The surface covered by this antibody Fv combines a loop bearing a lysine and an aspartate, strands with exposed hydrophobic side chains, and helical segments carrying charges. It belongs to a DUF2187 domain-containing protein from Bacillus taeanensis. All structures and outcomes here come from comparing computer predictions, not from measurement.

Target sequence: MSFFKKGIEGESLVEVNPRDIIETKDGLIGEVISVLNNTVVANISLTPNIEKLGIEHMNQVFHHKEFKVIKKSS

Starting design: VH: EVQLQQSGAELVKPGASVKLSCTASGFDITFYYIHWVKQRPEKGLEWIGRIYPLTGTTKYDPKFQDKATITADTSSNTAYLQLSSLTSEDTAVYYCAGGLLLALHYWGQGTTLTVSS VL: DIQMTQSPASLSASVGETVTITCRASGNIYGYLAWYQQKQGKSPQLLVYNTKNLADGVPSRFSGSGSGTQYSLKINSLQPEDFGSYYCQHVSYLPWTFGGGTKLEIK

The predicted pose of the binder on its target:
Amino acid sequence: MSFFKKGIEGESLVEVNPRDIIETKDGLIGEVISVLNNTVVANISLTPNIEKLGIEHMNQVFHHKEFKVIKKSS
Amino acid sequence: EVQLQQSGAELVKPGASVKLSCTASGFDITFYYIHWVKQRPEKGLEWIGRIYPLTGTTKYDPKFQDKATITADTSSNTAYLQLSSLTSEDTAVYYCAGGLLLALHYWGQGTTLTVSS
Amino acid sequence: DIQMTQSPASLSASVGETVTITCRASGNIYGYLAWYQQKQGKSPQLLVYNTKNLADGVPSRFSGSGSGTQYSLKINSLQPEDFGSYYCQHVSYLPWTFGGGTKLEIK
């Protein structure tokens, strides 16, 4: 289990774990696959109508500033 | 603070090529898509294409596929737009923008390109 | 390709009025629509993503709505700083396209 610490400029961080559900600041919905230093890998196939976006890969890398946790896995 | 700083205005002759730059500060471009957008007063905004610098993957509007080449140099945190075989139709302001897949969150200040004999 | 038809092309309104700008897509875009504001001489800025979600720092007097092919941006209680141009953009299947823009002038 890992988490992000509060950012340098007063940003609030939320603990992030594998299988958490995140929402990016542009509205993608992802399930966290792995947690890295300042990023996560998340599968965005939960995004409504994702097939209409024409993207190649459902696993994407997101910086911690670009998402919030909307559902904890536990 | 997140910033996209674009290169300065260009005045070029028809038939030439030009390479515009977009340097990010306050974030690492490998975590975003970098897009390029053309603006002419009579035509509004046109999406040219994007690059995902982490993988180098590009996508283009077919209208620009033979005109534009988008590249990135992750070591300098910079994206580029190269425009070839310039004509007067290429006279415009060009923006770089950073975002994910569903919106353009961060915008550079724009670069004015003038193609004139 | 999806074409975006934005209306009106220009609009004059007084401070305090409520205005609505519309975009029509030539095919279903599944709510994948963003709105941008561009003030004279400046770069565009994101106002709304995913049809109705306000970007960080955008005042609550802005609201987006719509589904399918019909989308709207509403500005309640218009303020002097809202003067400028507004663009919708679909972000569904590539290529992304913008509406033609709406120039909002304050009377």

HC and LC mark the binder's heavy and light chains, each numbered sequentially; residues without a prefix are the target's. At the start, CDR-H3 lays HC L100, HC L101 and HC L102 around D26, L28 and F62. HC Y32 and HC Y106 hydrogen-bond to E66, while LC tyrosines cover the region from P48 to L53.

Step 1 makes HC T55S in CDR-H2, and predicted binding is unchanged. Threonine has no lasting contact and serine only grazes H57, so the lost methyl group seems unimportant. The start remains the running best.

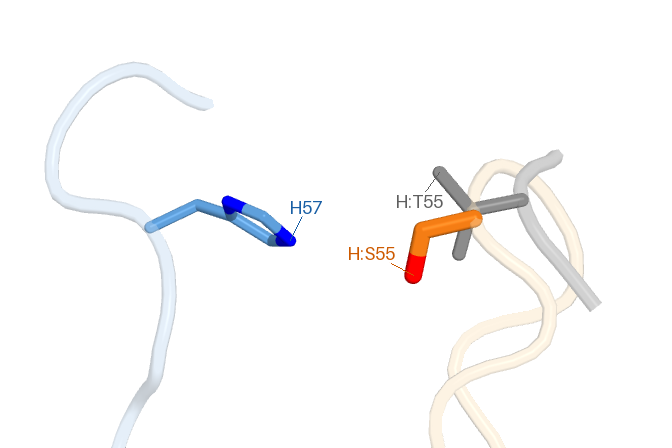
HC T55S near H57, with the old side chain gray, the new one orange and target residues blue. The close-ups each come from a single predicted structure, whose polar contacts are dashed; some don't hold up in repeat predictions, and the text doesn't count them.

Step 2 combines HC Y32G, HC R50H and HC L100M, which come out behind in the prediction and are dropped. Glycine gives up the tyrosine's hydrogen bond and packing with E66. Methionine keeps the leucine's contact with D26 but loses T24 and F62, while histidine, like the arginine before it, scarcely reaches the target. Either loss could explain the decline.

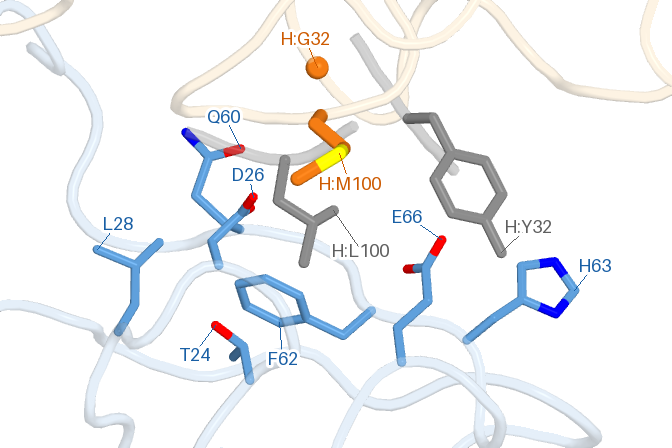
HC L100M and HC Y32G with T24, D26, F62 and E66.

In step 3, HC H105R and LC S92T improve predicted binding, and both enter the running best. In CDR-H3, arginine trades the histidine's hydrogen bond to the K25 backbone for a salt bridge with E66, despite lying near K25's positive charge. In CDR-L3, threonine rests against K52, which serine only brushed. Either mutation may supply the gain.

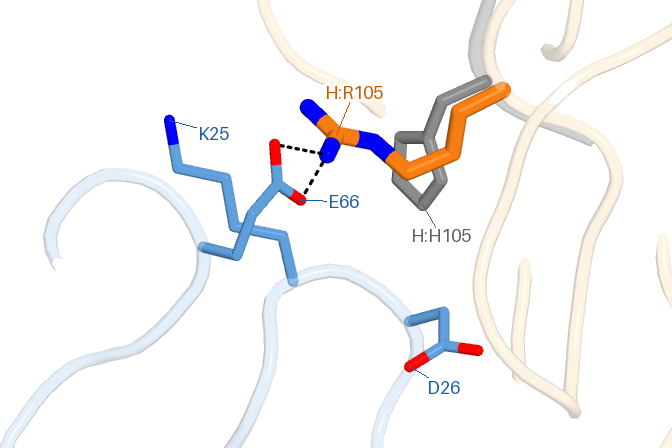
HC H105R with K25, D26 and E66.

Step 4 pairs HC Y52N with HC L100H and is predicted to be tolerated. Asparagine loses faint contacts with Q60 and V61. Histidine keeps F62 and exchanges T24, D26 and L28 for E66, perhaps an even trade. Neither is kept.

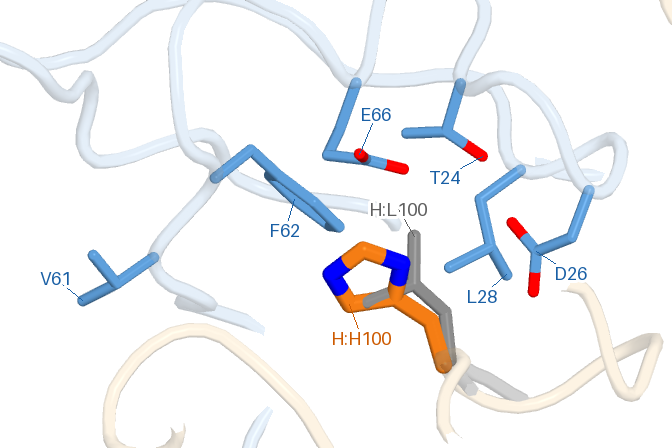
HC L100H with T24, D26, L28, F62 and E66.

With HC T55S and LC Y30D in step 5, predicted binding is reduced, so the running best stands. Serine now lies against H57, and the CDR-L1 aspartate keeps N49 while replacing packing on K52 with a salt bridge. Since HC T55S alone was neutral, suspicion falls on LC Y30D: an exposed charge pair may be worth less than a ring lying along the lysine.

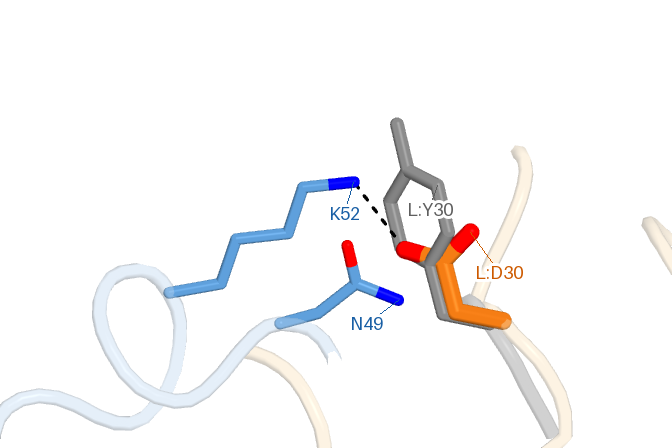
LC Y30D with N49 and K52.

Step 6, HC Y52G alone, is predicted to be advantageous and joins the running best. This CDR-H2 tyrosine only skimmed Q60 and V61, and glycine makes no regular contact. HC L54 now settles on V61 and LC Y32 shifts its packing from P48 to T47 and N49, although HC Y33 loses its hydrogen bond to Q60. Removing an underused ring may let the binder seat better.

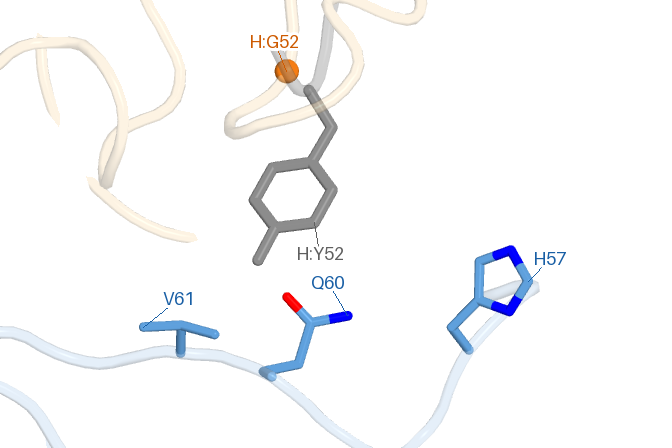
HC Y52G with H57, Q60 and V61.

Step 7 introduces HC L102M, LC D56V and LC Y93F, and falls far behind in the prediction. Beforehand, the leucine fits against D26, G27 and L28, the aspartate forms a salt bridge with K25, and the tyrosine leans on K52. Valine cannot keep that bridge, but the variant cannot be placed reliably on the target, so the cause stays open. All three are discarded.

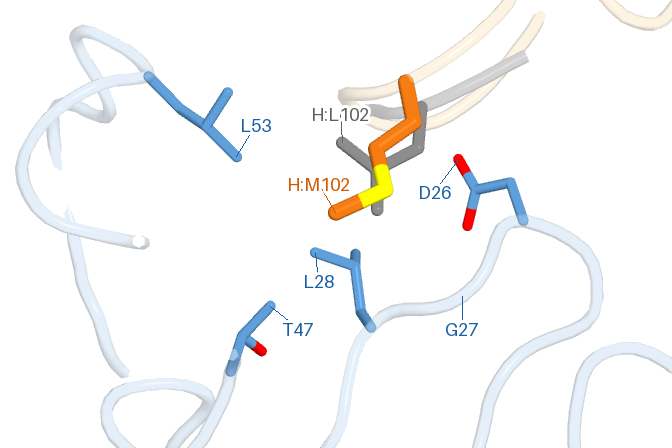
HC L102M with D26, G27, L28 and L53.

In step 8, HC F31M, HC R105H and LC N53I greatly reduce predicted binding and are not kept. Methionine retains the phenylalanine's contacts with T39 and V61, and isoleucine loses only a glancing contact with E23. Histidine returns to the K25 backbone and surrenders the E66 salt bridge. That loss may contribute, as may removal of the CDR-H1 ring.

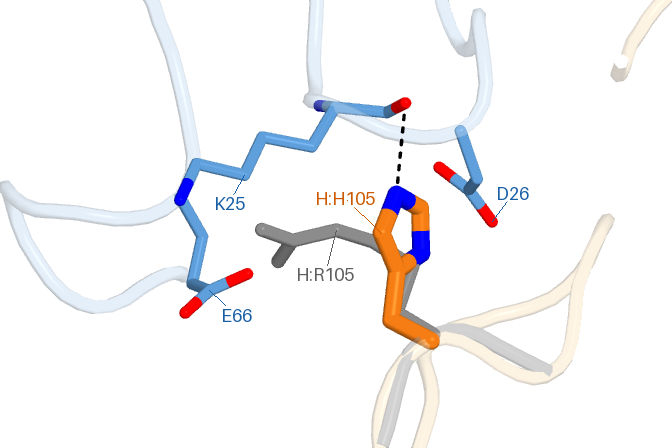
HC R105H with K25, D26 and E66.

Step 9 tries HC G26K with HC T55S, leaving predicted binding unchanged and the running best in place. The CDR-H1 lysine, like the glycine, hardly reaches K65, and neither threonine nor serine engages the target.

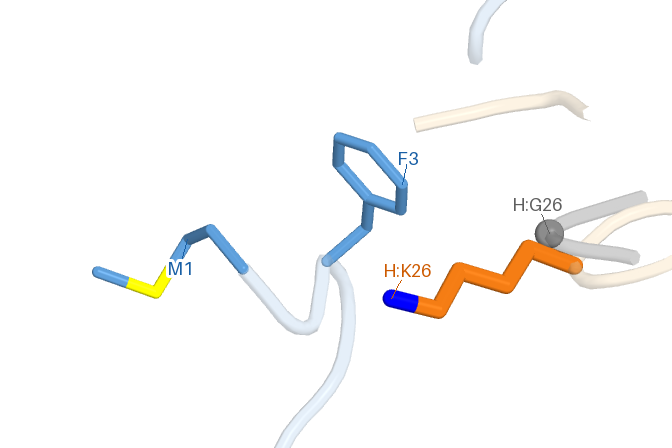
HC G26K with M1 and F3.

Step 10, LC Y30D with LC T92N, is predicted to be severely damaging and is set aside. The tyrosine had covered N49 and K52, with the threonine just reaching K52 and L53. No dependable arrangement emerges for the variant, but this second setback with LC Y30D suggests that the ring matters.

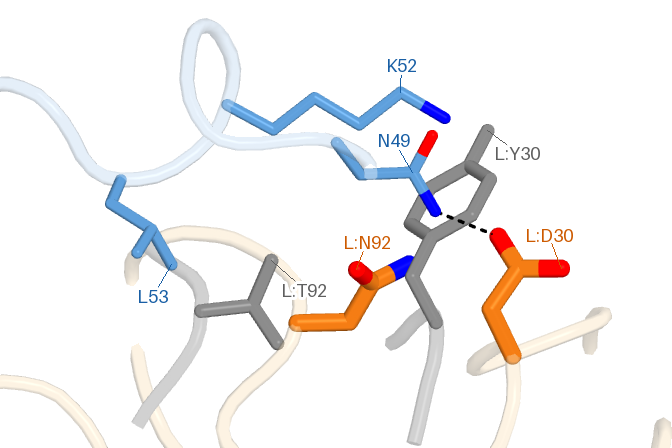
LC Y30D and LC T92N with N49, K52 and L53.

HC L102Y and LC N53Y, in step 11, come out far behind in the prediction and are also dropped. The variant's placement is too uncertain to read contacts from. Tyrosine may be too bulky for the leucine's seat on D26, G27 and L28, though a new ring in CDR-L2, where asparagine grazed E23, could also interfere.

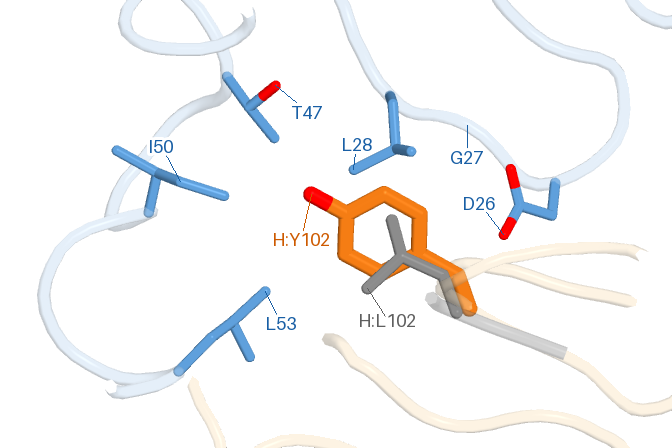
HC L102Y overlaid on the earlier design's pose, with D26, G27, L28 and L53.

Step 12 makes HC F31L and HC L102I, and predicted binding is sharply reduced. The new leucine holds V61 but loses T39. Isoleucine preserves the D26 hydrogen bond and the old packing, even adding L53. These contacts hardly explain so large a drop, and the running best stays.

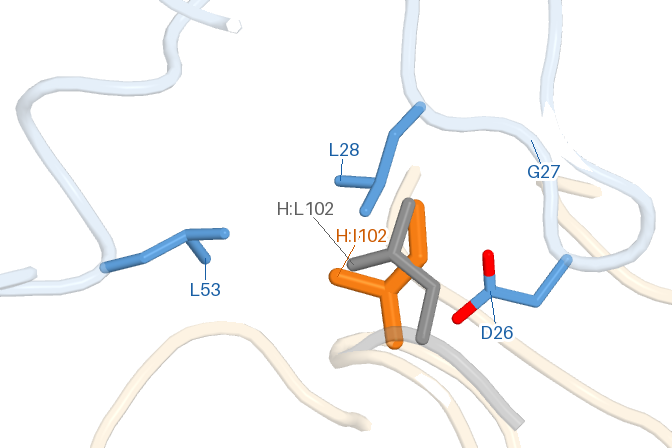
HC L102I with D26, G27, L28 and L53.

In step 13, HC T55S and LC N53S are predicted to be tolerated, though neither is adopted. The HC position stays clear of the target, and the LC serine sheds a marginal contact with E23 that appears dispensable.

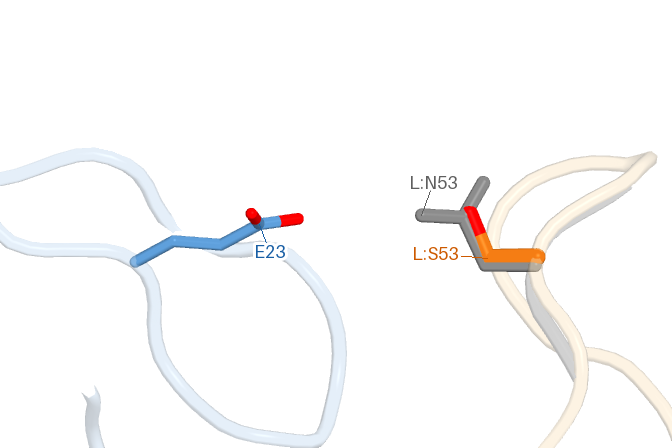
LC N53S near E23.

Step 14 combines HC G26K, HC T55S and HC L101G, comes out ahead in the prediction, and becomes the running best. Glycine loses the leucine's packing on L28 and I55 but keeps its backbone hydrogen bond to D26. The lysine has no stable partner, while new hydrogen bonds link HC S55 to H57, HC Y33 to E56 and HC R50 to the G54 backbone. The first two mutations were neutral in step 9, so HC L101G makes the difference, at least in their company, perhaps by letting that target loop approach.

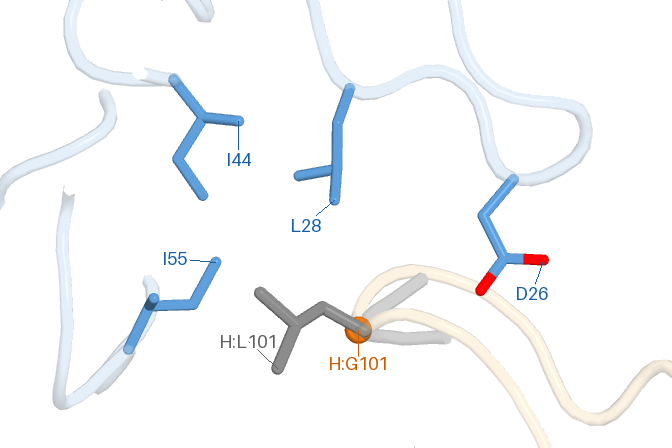
HC L101G with D26, L28, I44 and I55.

Step 15 brings HC S55N, HC T57K and HC R105L; predicted binding is unchanged and none is kept. Asparagine preserves the hydrogen bond to H57, and lysine the packing on E56. Leucine stays against K25 and D26, losing both the E66 salt bridge and the repulsion from K25, effects that may offset each other.

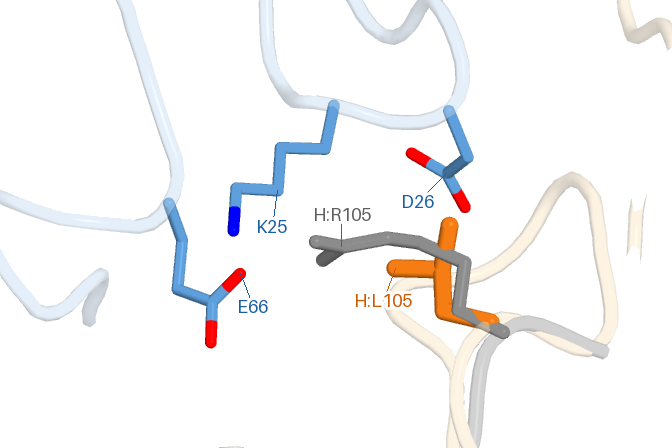
HC R105L with K25, D26 and E66.

The best design overall is that of step 14, carrying HC G26K, HC Y52G, HC T55S, HC L101G, HC H105R and LC S92T. Its predicted binding is greatly improved over the start, and its interface is modelled with confidence.

Final design: VH: EVQLQQSGAELVKPGASVKLSCTASKFDITFYYIHWVKQRPEKGLEWIGRIGPLSGTTKYDPKFQDKATITADTSSNTAYLQLSSLTSEDTAVYYCAGGLGLALRYWGQGTTLTVSS VL: DIQMTQSPASLSASVGETVTITCRASGNIYGYLAWYQQKQGKSPQLLVYNTKNLADGVPSRFSGSGSGTQYSLKINSLQPEDFGSYYCQHVTYLPWTFGGGTKLEIK

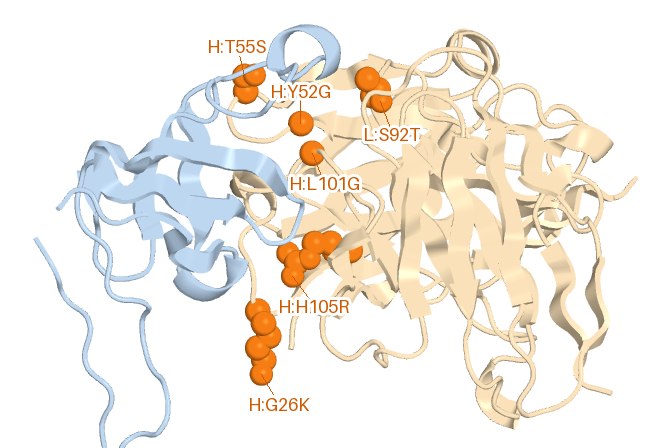
The final complex, with the target pale blue, the binder pale orange and side chains that differ from the start as orange spheres.

Against this target, the predictions favor a CDR-H3 whose backbone hydrogen-bonds to D26, with HC L100 on T24 and F62 and HC L102 on G27 and L28. Around it they favor polar partners: HC Y32, HC Y106 and HC R105 for E66, LC D56 for K25, and HC Y33, HC R50 and HC S55 for the G54 to H57 loop. At HC 105, leucine also appears acceptable, whereas histidine accompanies poorer predictions. Glycine is preferred to the original bulky residues at HC 52 and HC 101, and tyrosine to aspartate at LC 30, even with K52 nearby. The predictions also discourage replacing HC F31 or HC L102: every variant that does so falls far behind, although neither position is ever changed alone.